Interviewer: The target is UPF0305 protein Mlab_0320, with this sequence: MGFWNREGTSLSGTLFSWDEFARVSRKGALLALLKEKGQLYSPEDLELMLNRYAKKLENVPKEYGDSLMQYARIQIVDGYHRMMTDELTPIHAAVLLPPSWKAFTADARRAASKGTPGDRLRSLKYLIAAYSVYIKDEPVHPVGMPFPGGFSVEQYDGEYYCPVRAVWNDIDDAFCKYCPAIQSRERDLLLSKAERDIVTKKEKLNNYFYNFKG

The starting minibinder is: GETAAELRDRILAIARENLTPEEVEELEGRMNVYLSDDDDNDDDSIYAILLMFLRLLQRQIRRKRRQ

The two are predicted to dock like this:
Amino acid sequence: MGFWNREGTSLSGTLFSWDEFARVSRKGALLALLKEKGQLYSPEDLELMLNRYAKKLENVPKEYGDSLMQYARIQIVDGYHRMMTDELTPIHAAVLLPPSWKAFTADARRAASKGTPGDRLRSLKYLIAAYSVYIKDEPVHPVGMPFPGGFSVEQYDGEYYCPVRAVWNDIDDAFCKYCPAIQSRERDLLLSKAERDIVTKKEKLNNYFYNFKG
Amino acid sequence: GETAAELRDRILAIARENLTPEEVEELEGRMNVYLSDDDDNDDDSIYAILLMFLRLLQRQIRRKRRQ
């Protein structure tokens, strides 16, 4: 009994069925179900996810790996905690889930049903992703998360931009096809950060003078 | 055509010709995260992931050449 969870739940497999999720149509019901299933997980599960990610980073440069770990904690730990503590107003709870929700649940069911010990944590990864995408309308990769070459997920002018959004559209098991981010503009990929800061300052000044004259 | 292993080698060869050693290490290490033996990725998924890295590399090189 000392090696099992309190309910005798198998530690090698999925704790619940994604079939329940496919029948949900509104954000409020989705959030309630996410919280219900999220309670089947523990801080040890979050730490295991982080430790597995850290091991994959053992050979990257230290500063880069440290940055990636910082964003992994935001994605996983802060994501889980926000999912478990969030509450929606009655208006937001009544919002319908978009048509893509059915496809998302089908992907989650497939990822959770591979019959390997990883099914448990893949399901948790999908719970956290569902919260980010379908409750909060946020990208799966946190804003600021680095990609090689100094690229990152950015937010401005009311939109999220991802440097690789277009590439991920064709990968079956990727969350990116459900992500609200759009492909980064070519200008933003080609300009350096310093150049972009200069262009942004010029645009703000022009808008200020234009609006002031109006 | 080109296998995933051949694409990975081509990406690194291009990177070594155009980037600093530290930049190459970042790219290689990040690719290795997706190519870990513990993942259940099939060959088509691996190839698509590598194409993502190639396109980021091409953007990085273009940006460096503009400077």
């Amino acid at each position: 009994m000392g090696f099992w969870n309190r309910e005798g739940t198998s530690l090698s497999g999925t704790l619940f069925s994604w079939d329940e999720f496919a029948r949900v149509s509104r954000k409020g019901a989705l959030l309630a179900l996410l919280k219900e299933k999220g309670q089947l997980y523990s801080p040890e599960d979050l730490e295991l996810m982080l430790n597995r990610y850290a091991k994959k980073l053992e050979n990257v440069p230290k500063e880069y790996g440290d940055s990636l770990m910082q964003y992994a904690r935001i994605q996983i730990v802060d994501g889980y905690h926000r999912m478990m503590t969030d509450e929606l107003t009655p208006i937001h709870a009544a919002v319908l889930l978009p048509p893509s929700w059915k496809a998302f649940t089908a992907d989650a069911r497939r990822a959770a049903s591979k019959g390997t010990p990883g099914d448990r944590l893949r399901s948790l990864k999908y719970l956290i992703a569902a919260y980010s995408v379908y409750i909060k309308d946020e990208p799966v990769h946190p804003v600021g998360m680095p990609f090689p070459g100094g690229f990152s997920v950015e937010q401005y002018d009311g939109e999220y931009y991802c440097p690789v959004r277009a590439v991920w559209n064709d990968i079956d098991d990727a969350f990116c096809k459900y992500c609200p981010a759009i492909q980064s503009r070519e200008r933003d990929l080609l300009l350096s950060k310093a150049e972009r800061d200069i262009v942004t300052k010029k645009e703000k000044l022009n808008n200020y003078f234009y609006n002031f004259k109006g | 055509g080109e296998t995933a292993a051949e694409l990975r080698d081509r990406i690194l060869a291009i990177a070594r010709e155009n980037l600093t050693p530290e930049e190459v290490e970042e790219l290689e290490g990040r690719m290795n995260v997706y190519l870990s033996d513990d993942d259940d990725n099939d060959d088509d998924s691996i190839y698509a992931i590598l194409l993502m890295f190639l396109r980021l590399l091409q953007r990085q090189i273009r940006r460096k050449r503009r400077q």

Designer: All structures and outcomes here are unverified predictions from a model, not measurements.

Interviewer: The first step is Met52Val + Gln60Tyr, in the binder's third helix. What happens?

Designer: Computed binding goes down sharply. Met52 originally lies against the target's Val164 and Val167, and Gln60 against its Gly149 and Phe151. Valine is shorter and less suited to helices, while tyrosine adds bulk. The variant has no reliable placement, so either could be responsible.

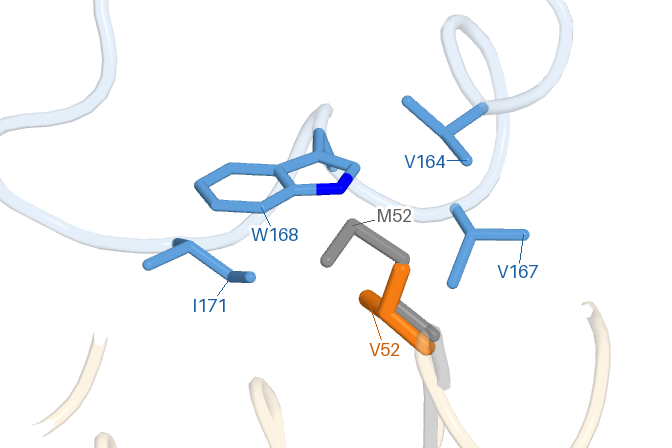
Met52Val near the target's Val164, Val167 and Trp168, with the old side chain gray, the new one orange and target residues blue. These views use one predicted model apiece and draw its polar contacts as dashes; the discussion ignores those that don't recur across predictions.

Interviewer: What about Glu26Ala, in the second helix, + Arg63Glu, in the third?

Designer: It ranks far lower than the starting design, with no dependable binding arrangement. Alanine removes most of a side chain that meets the target's Pro61 and Tyr64. Glutamate cannot donate the hydrogen bond that Arg63 gives to the backbone of the target's Gly149. Either loss could matter.

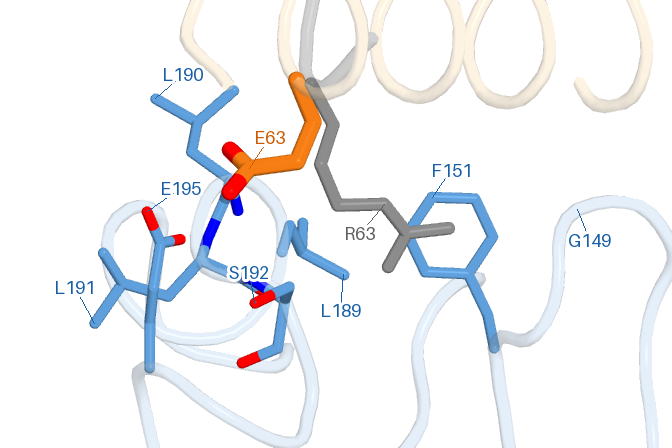
Arg63Glu, overlaid on the reference pose, near the target's Gly149, Phe151 and Leu190.

Interviewer: And Glu26Leu + Val33Asp, both in the second helix?

Designer: This is a much poorer predicted binder, and its position is uncertain. Leucine removes the polar tip at 26. Aspartate puts a charge where valine rests against the target's Lys56 and Leu57, which may spoil a hydrophobic contact, though the mutations cannot be separated.

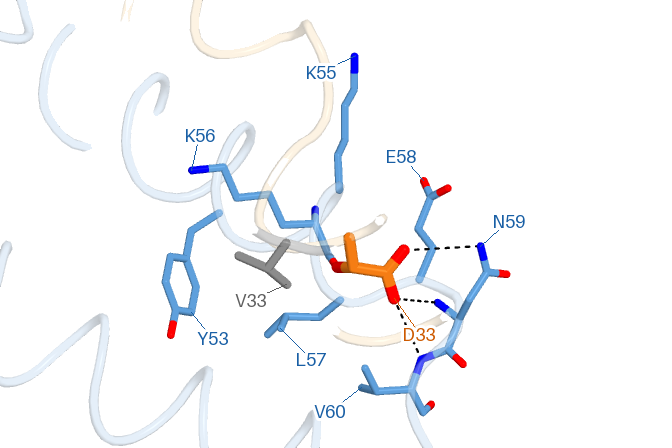
Val33Asp beside the target's Tyr53, Lys56 and Leu57.

Interviewer: Next is Tyr34His, in the second helix, + Arg63Tyr.

Designer: Computed binding falls steeply, leaving no trustworthy pose. Tyr34 has no consistent target contact in the starting design, so contacts say little about it. At 63, a rigid ring may fit poorly where flexible arginine lies along the target's Phe151 and Leu190.

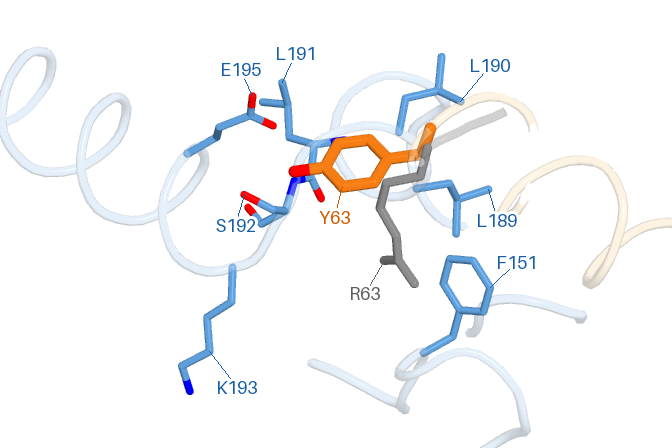
Arg63Tyr, overlaid on the reference pose, near the target's Phe151, Leu189 and Leu190.

Interviewer: How does Glu25Arg, in the second helix, + Asp44Arg, in the third, fare?

Designer: It ranks higher and becomes the reference. Residue 25 still touches the target's Pro61. Residue 44, previously without a steady partner, grazes the target's Asp170, where positive charge could be welcome. The binder's Asp38 also gains a backbone hydrogen bond with the target's Arg122, while its Arg63 leaves Leu190. These modest shifts do not clearly explain the gain.

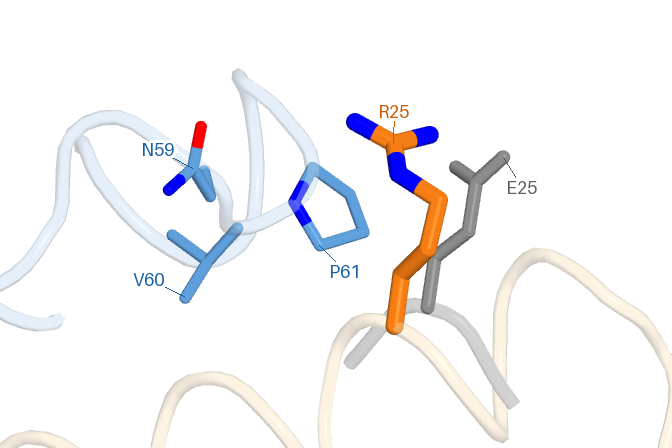
Glu25Arg beside the target's Asn59, Val60 and Pro61.

Interviewer: From there, what does Arg25Val + Gln60Tyr do?

Designer: Computed binding goes down a long way. Val25 keeps the target's Pro61, and Tyr60 touches its Phe151 as well as Gly149, but the binder loses Asp38's new hydrogen bond and Glu22's contact with Pro61. Tyr60 now appears in two much poorer variants, suggesting that a ring is unwelcome here, though it is never changed alone.

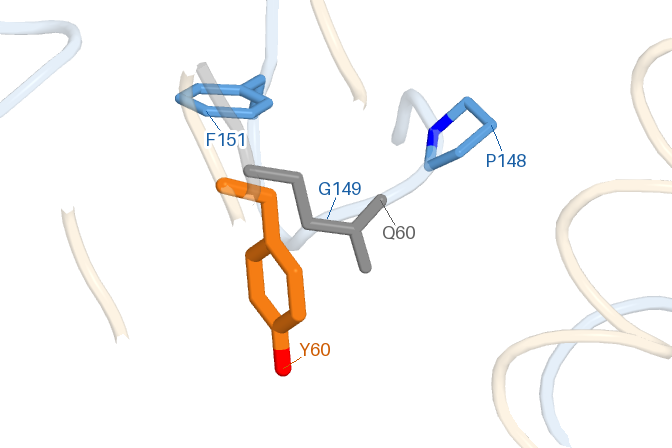
Gln60Tyr near the target's Pro148, Gly149 and Phe151.

Interviewer: What about Tyr34Arg + Leu56Trp, the latter in the third helix?

Designer: The variant ranks far lower, and the binder shifts. Residue 34 trades the hydrogen bond it makes in the reference, to the target's His141, for contacts with Lys56 and a salt bridge to Glu58. Trp56 keeps the target's Phe151 and reaches Leu189, but loses Phe147 and Val164. Tryptophan may be too large for the hydrophobic space leucine occupies. The binder's Glu22, Arg25 and Glu26 also lose contacts.

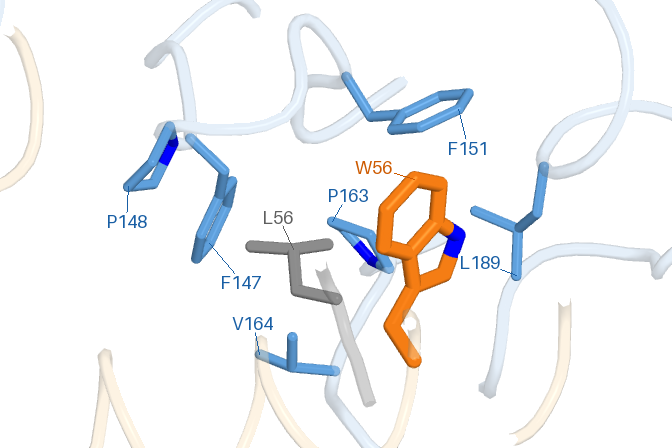
Leu56Trp among the target's Phe147, Phe151, Val164 and Leu189.

Interviewer: And Arg30Thr, in the second helix, + Arg59Leu, in the third?

Designer: That is a better predicted binder, and both mutations carry forward. Thr30 gives up arginine's hydrogen bonds to the target's Tyr53 and Pro146 backbone, but bonds to Tyr64 and stays against Pro148. Leu59 loses a bond to the target's Pro163 backbone while keeping Phe151 and Leu189, natural partners for a hydrophobic side chain. The binder's Glu26 now reaches Pro148 and bonds to the Gly149 backbone, perhaps because its neighbor at 30 is smaller. Neither mutation can take sole credit.

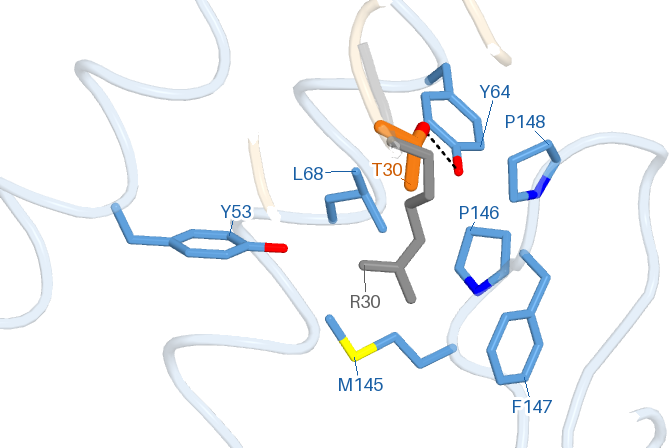
Arg30Thr near the target's Tyr53, Tyr64, Pro146 and Pro148.

Interviewer: What follows from Asp38Glu, in the loop between those helices, + Met52Gly?

Designer: Computed binding goes up, making this the reference. Glu38 preserves the salt bridge with the target's Lys56. Gly52 only brushes the target's Val164, Val167 and Trp168, yet the binder's Tyr34 now meets Trp168 and bonds to His141, and Ala48 gains a backbone hydrogen bond with Trp168. Glycine usually destabilizes helices, but here it may make room for that tryptophan. The longer Glu38 could also contribute.

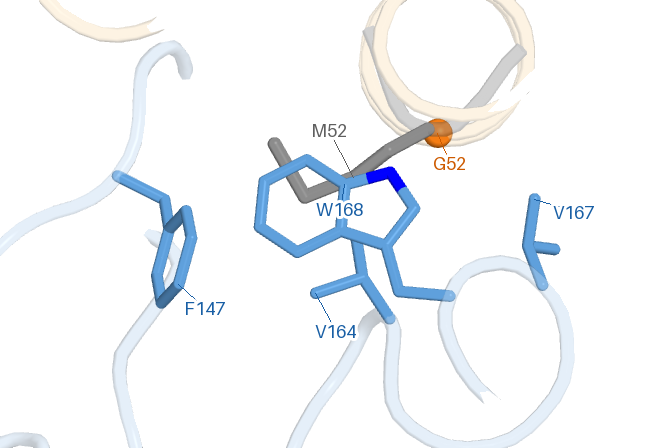
Met52Gly beside the target's Val164, Val167 and Trp168.

Interviewer: How about Glu26Gln + Arg44Asp?

Designer: It ranks about the same, so the reference stays. Glutamine keeps glutamate's contacts with the target's Pro61, Tyr64 and Pro148, and the Gly149 backbone bond, suggesting that shape and polarity matter more than charge. Asp44 loses only a faint contact with the target's Asp172, so Arg44 seems dispensable here.

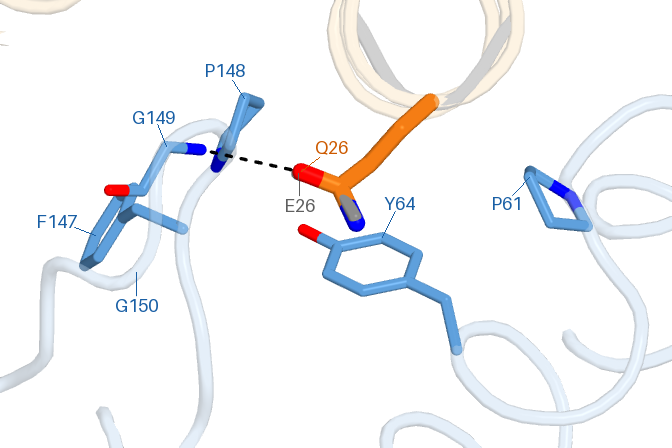
Glu26Gln near the target's Pro61, Tyr64, Pro148 and Gly149.

Interviewer: And Leu59Tyr + Arg62Val, in the third helix?

Designer: Computed binding holds steady, and neither is kept. Val62 loses the salt bridge to the target's Glu186 and most contact with Leu190. Tyr59 retains the target's Phe151, Leu189 and Leu190 while adding a hydrogen bond to Glu186, so one change may offset the other.

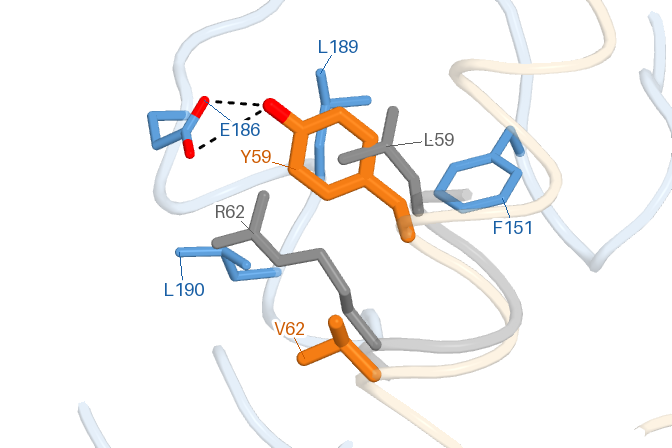
Leu59Tyr + Arg62Val near the target's Phe151, Glu186, Leu189 and Leu190.

Interviewer: What does Glu26Trp + Phe53Leu, the latter in the third helix, give?

Designer: A poorer predicted binder. Trp26 reaches the target's Phe147 but loses Pro61 and the Gly149 backbone bond. Leu53 keeps the target's Trp168 but, being smaller than phenylalanine, no longer meets Pro148. Both changes plausibly loosen the hold on that target loop.

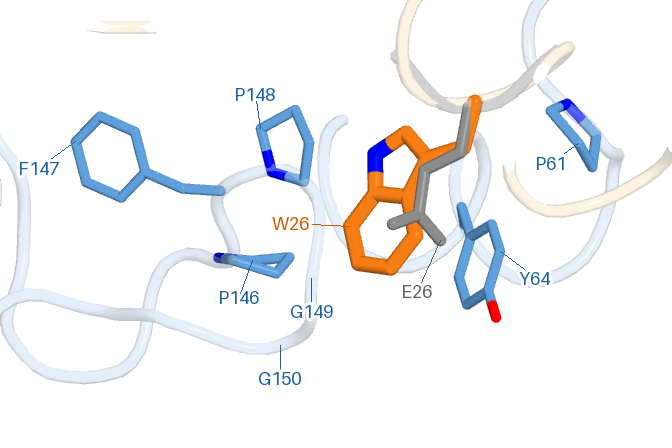
Glu26Trp near the target's Pro61, Tyr64, Phe147, Pro148 and Gly149.

Interviewer: What about Leu51Met + Arg63Ile, both in the third helix?

Designer: The ranking hardly moves, and the reference stands. Residue 51 only skims the target's Val167 either way. Ile63 gives up hydrogen bonds to the target's Gly149 and Leu189 backbones but lies against Phe151 and Leu190, while the binder's Glu38 gains a salt bridge with Arg52. Arginine is evidently not essential at 63, and hydrophobic contact may substitute.

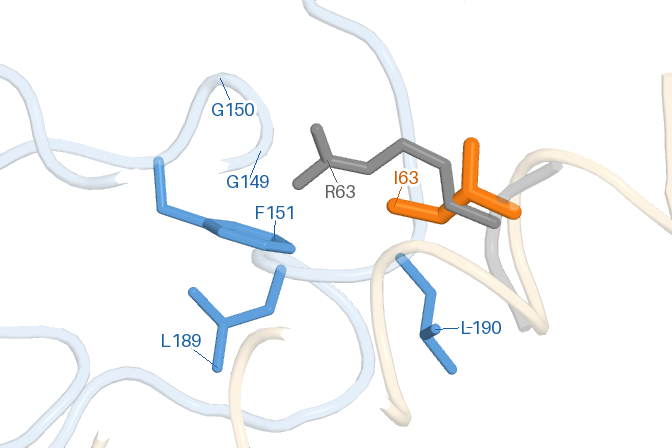
Arg63Ile near the target's Gly149, Phe151, Leu189 and Leu190.

Interviewer: And Arg25Glu + Arg66Ala, near the binder's C-terminus?

Designer: Computed binding is essentially unchanged, so neither carries forward. Glu25 still touches the target's Pro61. Ala66 loses a salt bridge to the target's Glu195 and a bond to the Leu190 backbone, while the binder's Arg63 settles against Leu190. Polar contacts at a helix end may be worth little because water competes for them.

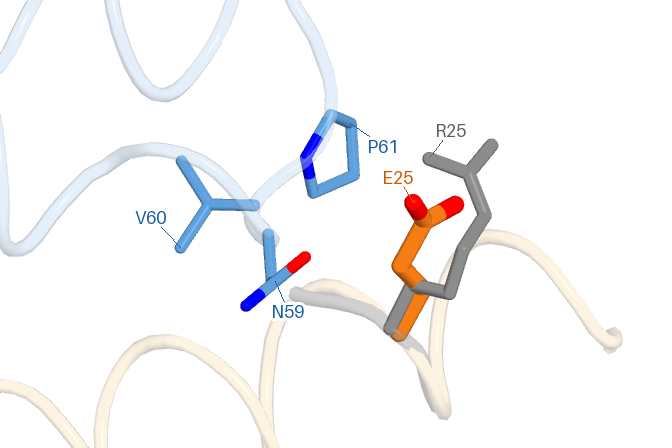
Arg25Glu beside the target's Asn59, Val60 and Pro61.

Interviewer: What if it is Arg25Glu + Gln58Arg, in the third helix?

Designer: It ranks level with the reference, which stays. Residue 58 has no lasting target contact in either form, and 25 again meets the target's Pro61 with either charge. The binder's Arg55 loses its salt bridge to Glu186 as its Glu38 gains one to Arg52, possibly an even trade.

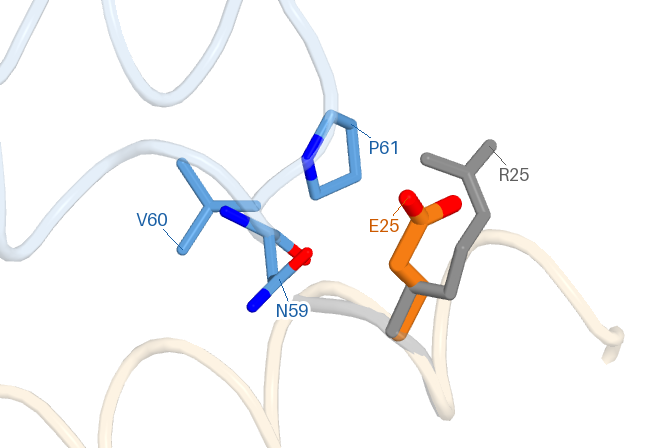
Arg25Glu near the target's Asn59, Val60 and Pro61.

Interviewer: And Thr30Gly + Ala48Ser?

Designer: This is a comparable predicted binder, and it is not adopted. Gly30 loses the hydrogen bond to the target's Tyr64 and only grazes Pro148, suggesting that smallness matters more here than threonine's hydroxyl. Ser48, in the third helix, keeps alanine's contact with the target's Ile171 and its backbone bond with Trp168.

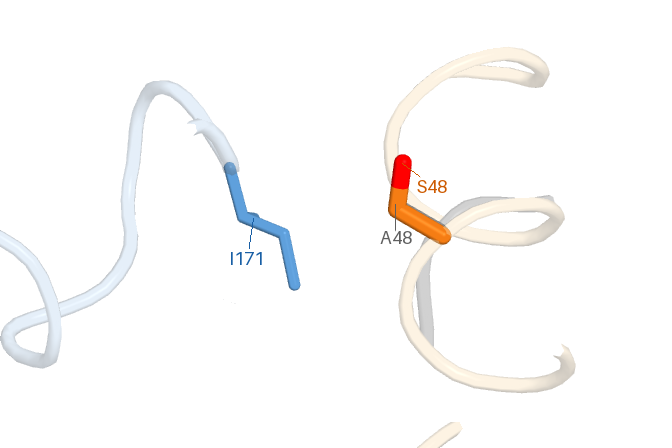
Ala48Ser beside the target's Ile171.

Interviewer: Which design ranks highest overall?

Designer: The one carrying Glu25Arg + Arg30Thr + Asp38Glu + Asp44Arg + Met52Gly + Arg59Leu. It is a far better predicted binder than the start, with a confidently modelled interface. Its sequence is: GETAAELRDRILAIARENLTPEEVRELEGTMNVYLSDEDDNDDRSIYAILLGFLRLLQLQIRRKRRQ

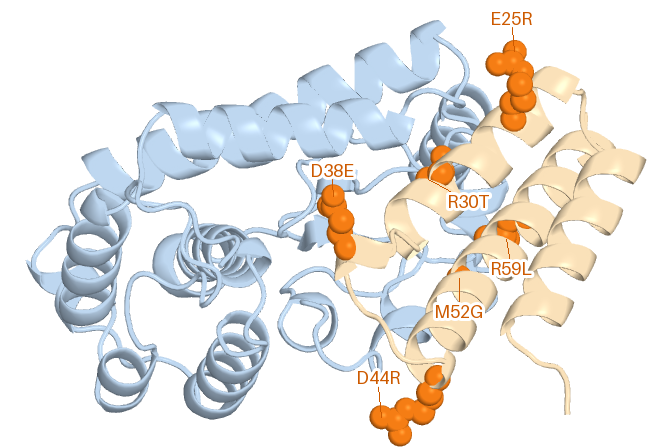
The final complex, with the target pale blue, the binder pale orange and side chains that differ from the start as orange spheres.

Interviewer: So what does this target want from a binder?

Designer: The predictions favor two helices gripping the target's loop from Phe147 to Phe151, with room for its Trp168. On the binder, that means Leu27 and Phe53 against Pro148, Leu56 against Phe147, Phe151 and Val164, and leucine or possibly tyrosine at 59 against Phe151 and Leu189. They favor glutamate or glutamine at 26, small residues at 30 and 48, glycine at 52, valine at 33, and Tyr34 beside the target's His141 and Trp168. An acidic residue at 38 suits the target's Lys56, while binder positions 25, 44, 51, 58 and 66 look tolerant.

Since the mutations come in pairs, the cautions are inferences: avoid large rings at 26, 56 and 60, aspartate at 33, glutamate or tyrosine at 63, and replacing Tyr34 or Phe53.